The target is the lysozyme inhibitor LprI-like N-terminal domain-containing protein from Pseudomonadota.

Target sequence: MLLLLSGIAPAASFSCSSASSPDEKAICADRELSEKDVRMATTYDMLRKVVLMGGRGALQDEQTAWLQKRRECGKNTVCLSHLYDDRINTLDSQYQHIVASLNR

Starting minibinder sequence: MSDLDQAHVLQDQFLEALEKGDAKKMTEIIEKAIELSKKVEDPLDLKSIKQNIQILKKELTEWLKNN

Folding the sequences together gives this model.
């Protein structure tokens, strides 16, 4: 369950009380990783709303594959941080391209 | 209106036709999307529009199988 607290957010886009895998536990224990997770999930949700059908399915497939890579990092916070940074950059670049195209 | 905007409009029209079960309109919209794709210069927009066309075709095929 996602908790919203003023100034100090519970960190992840997923329920930390239900976190069971090493990667999820590490993300929940590390504020920077948790903040990256929320940013990644927010950007993903925004992108889902602007892609055409077909692109939505491809985006979902990409996200599923990415989550498997995240699980493979286990509790390695350096691995997790790099993976999140790369995913956020990719999602944001795709989102910004679409918004720019729509405004032309 | 940008090419991507036009594709989104066509998609919305397709979804309306799908809800109404108007297979002739669905077909016409796919043809318009194909014609649009021939004019698209941005390669990422073109890729998105081509993917969209394939899904619209799949949706029409599925509708025809069930109706």
């Amino acid at each position: 369950m996602l908790l919203l607290l003023s100034g100090i957010a519970p960190a992840a886009s997923f329920s930390c009380s239900s976190a069971s895998s090493p990667d999820e536990k590490a993300i929940c224990a590390d504020r920077e990783l948790s903040e990256k997770d929320v940013r990644m999930a927010t950007t993903y949700d925004m992108l889902r709303k602007v892609v055409l059908m077909g692109g939505r399915g491809a985006l979902q497939d990409e996200q599923t594959a990415w989550l498997q890579k995240r699980r493979e990092c286990g509790k390695n916070t350096v691995c997790l941080s790099h993976l999140y940074d790369d995913r956020i950059n990719t999602l944001d670049s795709q989102y910004q391209h679409i918004v720019a195209s729509l405004n032309r | 209106m940008s090419d991507l905007d036009q594709a989104h409009v066509l998609q919305d029209q397709f979804l309306e036709a799908l809800e109404k079960g108007d297979a002739k309109k669905m077909t016409e919209i796919i043809e318009k999307a194909i014609e649009l794709s021939k004019k698209v210069e941005d390669p990422l927009d073109l890729k998105s529009i081509k993917q969209n066309i394939q899904i619209l075709k799949k949706e029409l095929t599925e509708w025809l199988k069930n109706n």

All structures here are computed, so every effect on binding is a prediction rather than a measurement.

Problem: Does the binder edit Asp5→Ala tend to improve or spoil binding to the target?

Solution: It is predicted to improve it greatly. Asp5, in the binder's first helix, rests against the target's Leu102, whereas alanine only grazes that residue. The likely benefit is the removal of a charge from beside a hydrophobic side chain, and alanine also suits a helix better. This mutant becomes the incumbent, the best design so far and the base for further edits.

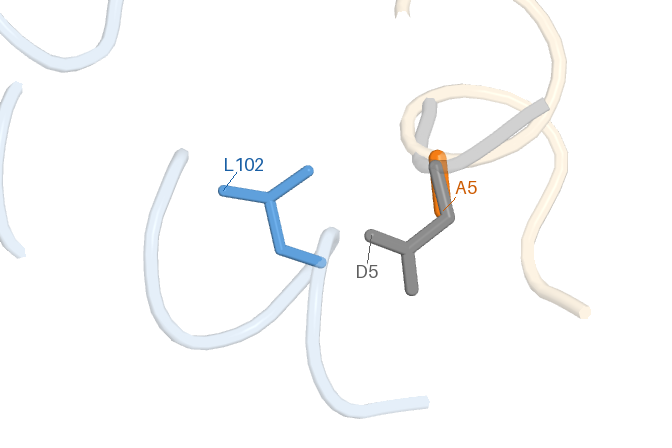
Asp5→Ala beside the target's Leu102, with the old side chain in gray, the new one in orange and the target in blue. Here and below, any dashes link polar atoms that lie close in one sampled model; the discussion ignores those that don't recur across predictions.

Problem: His8→Leu with Thr61→Ser: keep or toss, binding-wise?

Solution: Toss; predicted binding worsens sharply. His8, in the first helix, lies against the target's Leu52 and hydrogen-bonds to the backbone of its Val50. Leucine keeps the nonpolar contact but cannot make the bond. Binder position 61, in the third helix, has no lasting target contact with either residue. The lost bond is a plausible cause, though this mutant does not separate the two edits.

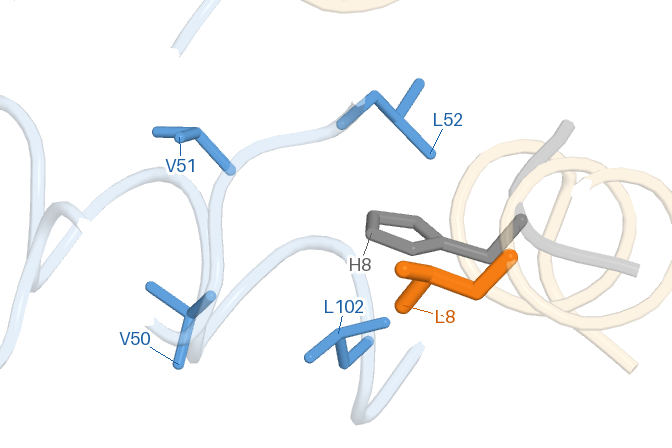
His8→Leu with the target's Val50, Val51, Leu52 and Leu102.

Problem: Determine whether binding rises after Leu44→Pro and Leu56→Val.

Solution: No, it is predicted to fall steeply. Both leucines belong to the binder's third helix, where Leu44 leans on the target's His97 and Leu56 just brushes its Met53. The mutant cannot be placed reliably on the target, so its contacts are unknown. Proline can disrupt a helix and valine favors one less than leucine does, so either edit could contribute.

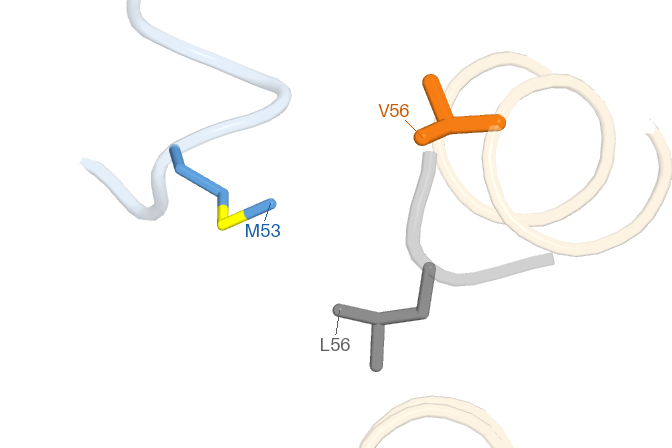
Leu56→Val near the target's Met53, with the mutant overlaid on the earlier design's pose.

Problem: Does Thr27→Ala leave the binder binding the target better or worse than the incumbent?

Solution: Neither; computed binding looks about equal. Position 27 lies in the binder's second helix, and neither threonine nor alanine holds a contact with the target there, which probably explains the indifference. The incumbent keeps Thr27.

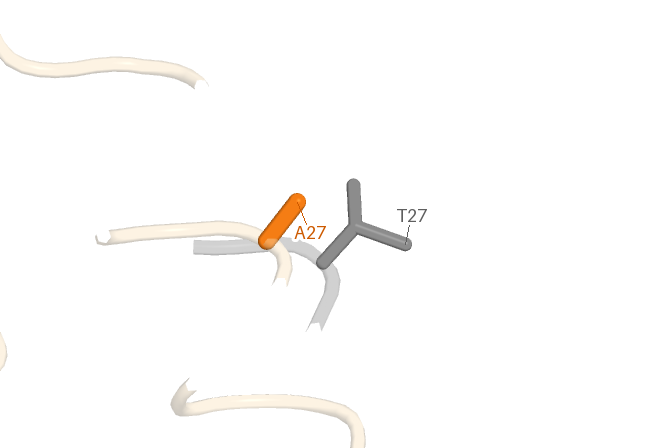
Thr27→Ala, with no target residue near enough to draw.

Problem: Is binding to the target preserved in the Gln11→Met mutant?

Solution: No, predicted binding is much reduced. Gln11, in the first helix, both touches the target's Met53 and hydrogen-bonds to its backbone. Methionine is similar in length but has no amide to supply that bond. This suggests that the polar tip matters, although the mutant yields no dependable bound structure in which to check.

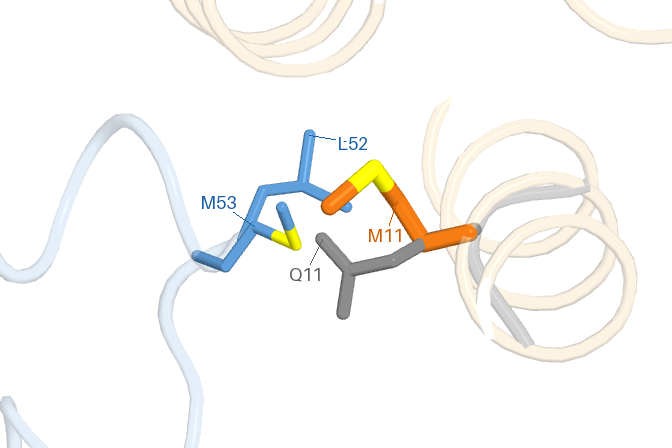
Gln11→Met superimposed on the earlier design's pose, with the target's Leu52 and Met53.

Problem: Please say whether Thr61→Ala tends to improve or spoil binding.

Solution: In the model, it improves it. Neither side chain at binder position 61 engages the target, but elsewhere on the third helix the binder's Asn52 gains a hydrogen bond to the backbone of the target's Met53, a bond also present in the starting design. Alanine may steady the helix and so help indirectly. This mutant is the new incumbent, carrying Ala5 and Ala61.

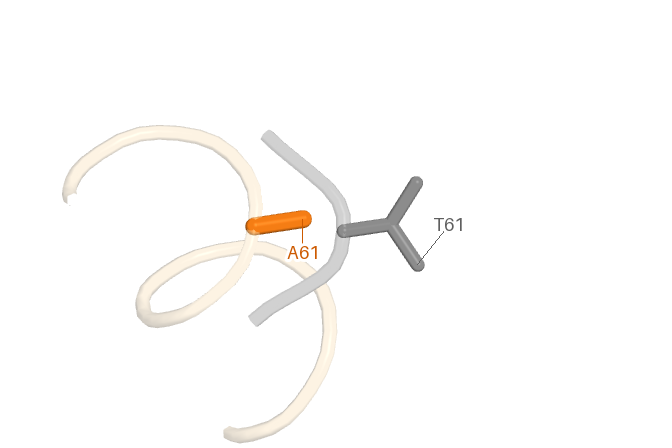
Thr61→Ala, with no target residue close enough to appear.

Problem: Ala7→Trp: keep or toss, as far as binding goes?

Solution: Toss; binding is expected to be far weaker. The methyl group of Ala7, in the first helix, sits against the target's Leu52. With tryptophan, no trustworthy bound arrangement emerges. A reasonable inference is that the helix passes too close to the target here to admit a large ring.

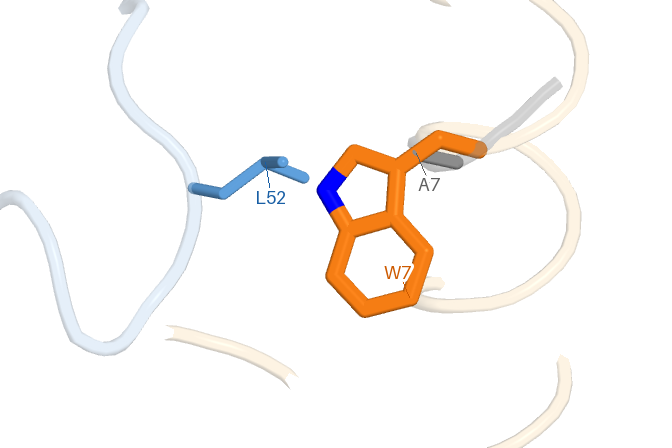
Ala7→Trp beside the target's Leu52, with the mutant laid over the earlier design's pose.

Problem: Determine whether binding rises after His8→Gln.

Solution: No, modelled binding falls. Glutamine still touches the target's Leu52, but the hydrogen bond to the backbone of the target's Val50 disappears, as does the one from the binder's Asn52 to the target's Met53. Being polar is apparently not enough: the histidine ring may hold its donor in a position that flexible glutamine does not match. His8 stays.

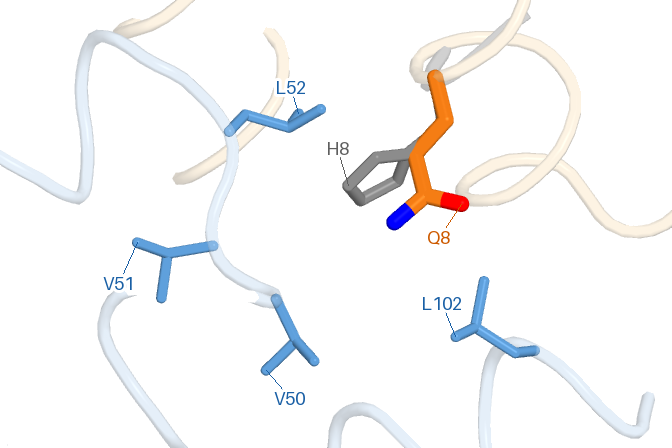
His8→Gln among the target's Val50, Val51, Leu52 and Leu102.

Problem: Do Ala5→Val and Ala7→Leu together leave binding better or worse than in the incumbent?

Solution: Worse, by a wide predicted margin. In the incumbent, Ala5 only skims the target's Leu102, while Ala7 nestles against its Leu52. The mutant has no reliable placement from which to read new contacts. Crowding at binder position 7 would agree with the tryptophan result, but valine is also a poorer helix former than alanine, so neither edit can take the blame alone.

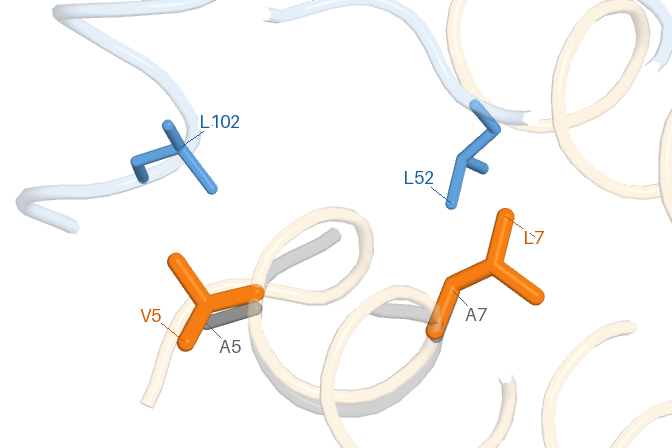
Ala5→Val and Ala7→Leu overlaid on the earlier design's pose, with the target's Leu52 and Leu102.

Problem: Is binding preserved in the Ser2→Glu mutant?

Solution: No, it is computed to drop heavily. Ser2, in the loop before the first helix, hydrogen-bonds to the backbone of the target's Ser101 and lies against its Arg104. Glutamate stays against that arginine but loses the bond, and no salt bridge appears despite the opposite charges. A short hydroxyl side chain seems to suit this spot better than a long acidic one.

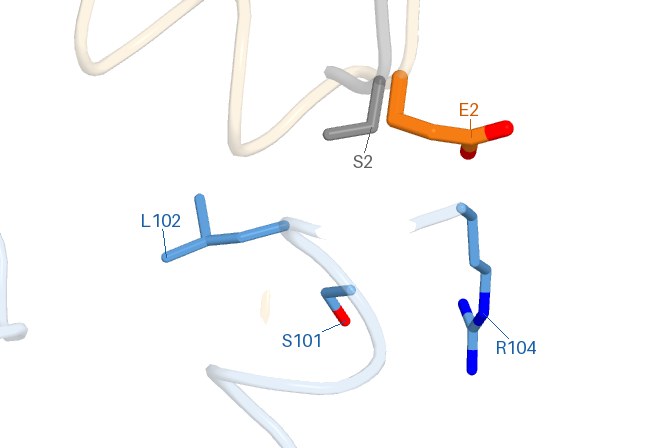
Ser2→Glu with the target's Ser101, Leu102 and Arg104.

Problem: Would you expect the binder edit Asn52→Val to improve or spoil binding?

Solution: The prediction is that it spoils it. The binder's Asn52 touches the target's Leu52 and hydrogen-bonds to the backbone of its Met53. Valine touches both residues but makes no bond. Meanwhile the binder's Leu56 settles against the target's Met53, and the binder's Ser2 loses touch with the target's Arg104. The added nonpolar contact apparently fails to repay these losses, and the incumbent stands.

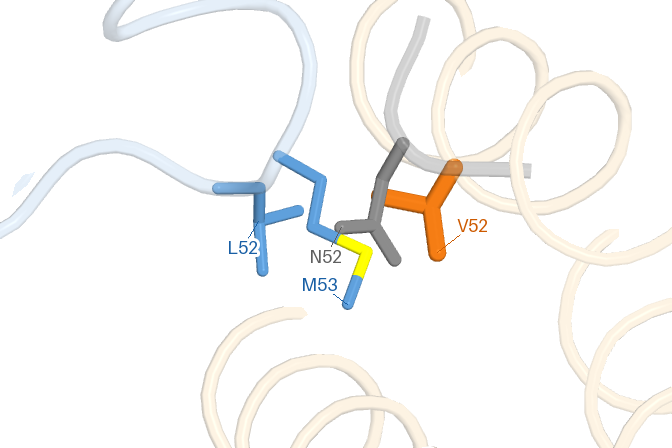
The binder's Asn52→Val beside the target's Leu52 and Met53.

Problem: Asn52→Arg in the binder: keep or toss, binding-wise?

Solution: Toss; computed binding worsens severely. Arginine can donate hydrogen bonds, but it is charged and much longer than asparagine. It probably fits poorly where the small amide lies against the target's Leu52 and reaches the backbone of its Met53. The model settles on no convincing complex, so this remains an inference.

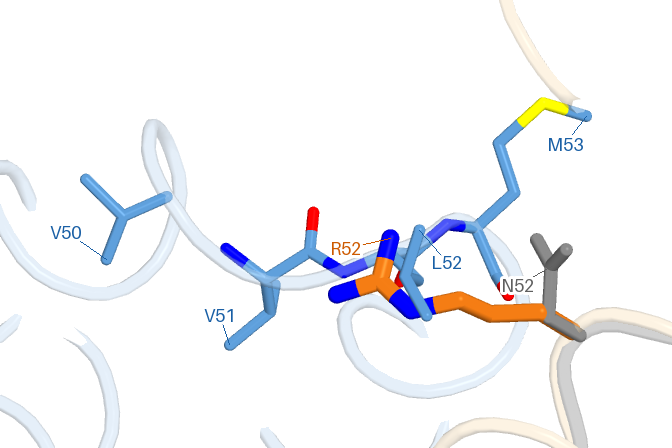
The binder's Asn52→Arg set on the earlier design's pose, with the target's Val50, Val51, Leu52 and Met53.

Problem: Determine whether binding rises after Lys50→Gln and Ile55→Phe.

Solution: Yes, predicted binding rises. Both edits are in the binder's third helix. Position 50 has no persistent target contact before or after, while phenylalanine, like isoleucine, covers the target's Met53 and Gly54. The binder's Asn52 also gains a hydrogen bond to the backbone of that glycine. A flat ring may fit well over methionine and a residue with no side chain, but neither edit is tested alone. Both pass into the new incumbent.

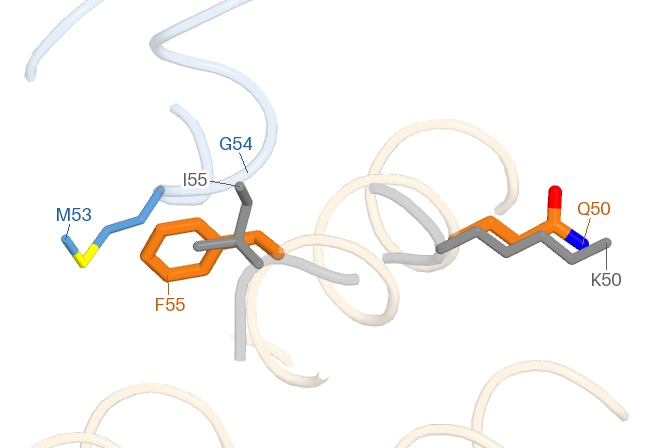
Ile55→Phe and Lys50→Gln, with the target's Met53 and Gly54.

Problem: Does Asp42→Glu leave the binder binding better or worse than the incumbent?

Solution: Worse, according to the model. Asp42, in the loop before the third helix, hydrogen-bonds to the target's His97 and forms a salt bridge with its Arg104. Glutamate merely rests on the histidine, and the binder's Asp45 loses its own salt bridge to the same arginine. Since the charge is unchanged, the extra methylene presumably puts the carboxylate out of register with this polar network.

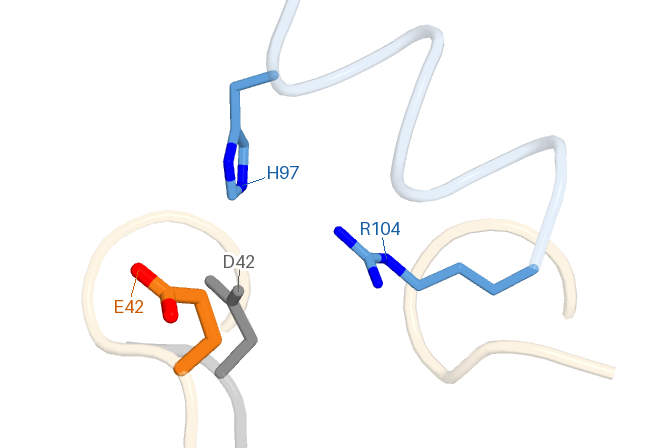
Asp42→Glu with the target's His97 and Arg104.

Problem: Is binding to the target preserved with Asp42→Ile?

Solution: No, it is predicted to be greatly reduced. Isoleucine can offer neither the hydrogen bond to the target's His97 nor the salt bridge to its Arg104, and the mutant's position on the target is left uncertain. Taken with the glutamate mutant, this suggests that both charge and reach matter, and Asp42 remains.

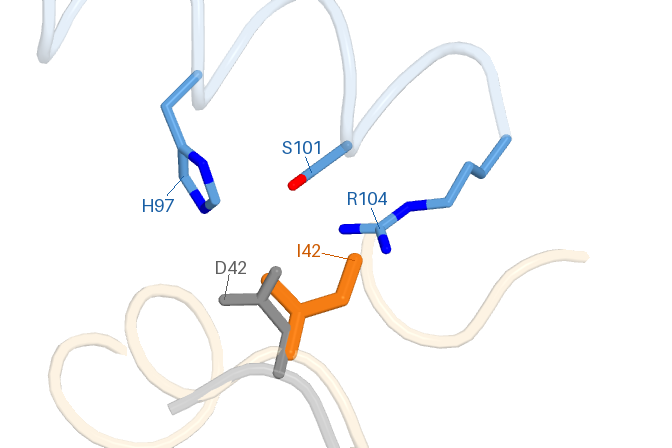
Asp42→Ile superimposed on the earlier design's pose, with the target's His97, Ser101 and Arg104.

Problem: Please say whether Ser2→Val with Phe55→Tyr tends to improve or spoil binding.

Solution: The pair is expected to spoil it. Valine gives up serine's hydrogen bond to the target's Ser101 and scarcely reaches its Arg104. Tyrosine still covers the target's Met53 and Gly54. Elsewhere, the binder's Leu15 comes away from that methionine, and the binder's Asp45 loses its salt bridge to the arginine. The missing serine bond echoes Ser2→Glu, but an effect of the tyrosine hydroxyl cannot be excluded. Neither edit is kept.

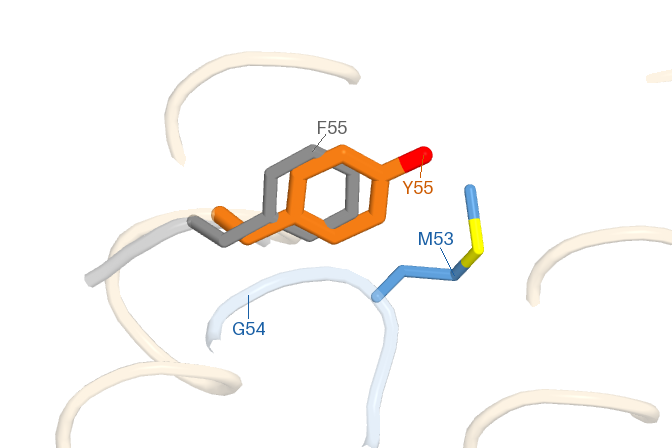
Phe55→Tyr with the target's Met53 and Gly54.

Problem: Leu44→Thr: keep or toss, binding-wise?

Solution: Either. Predicted binding is essentially unaffected. Threonine lies against the target's His97 as leucine does, so this contact does not seem to need a large hydrophobic side chain. The incumbent retains Leu44.

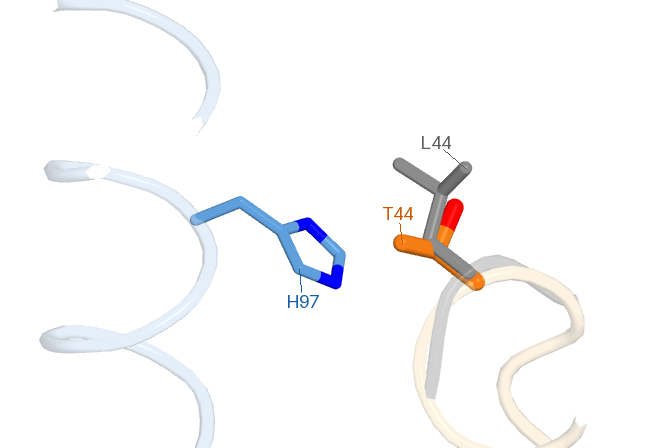
Leu44→Thr beside the target's His97.

The best design of the series carries Asp5→Ala, Lys50→Gln, Ile55→Phe and Thr61→Ala. Its interface is modelled with confidence, and it is predicted to bind far better than the starting design.

Final sequence: MSDLAQAHVLQDQFLEALEKGDAKKMTEIIEKAIELSKKVEDPLDLKSIQQNIQFLKKELAEWLKNN

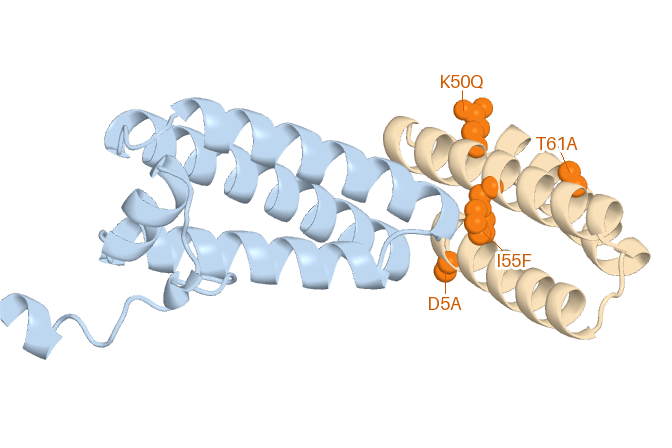
The whole final complex, with the target in pale blue, the binder in pale orange and the side chains that differ from the start as orange spheres.

The predictions favor a binder that surrounds the target's Leu52 and Met53 with close contacts while hydrogen-bonding to the backbone around them. On the binder, His8 bonds to the target's Val50, Gln11 to its Met53, and Asn52 to its Met53 and Gly54. Every mutant that replaces one of these three fares worse, whether the replacement is polar or hydrophobic. Nonpolar cover comes from the binder's Ala7, which appears to need a small side chain, and from its Leu4, Leu15 and Phe55. Leu4 spans the target's Leu52, Ile98, Ser101 and Leu102, though neither it nor Leu15 is varied, and Phe55 is favored only as tested, together with Gln50.

Around the target's His97, Ser101 and Arg104, the predictions favor short polar side chains on the binder: Ser2 for its backbone hydrogen bond, and Asp42 and Asp45 for hydrogen bonds and salt bridges. Binder position 44 accepts leucine or threonine, and alanine is preferred at 5 and 61. The modelled results argue against aspartate beside the target's Leu102, bulk at binder position 7, a longer or nonpolar residue at 42 or 52, and probably helix-weakening residues in the third helix.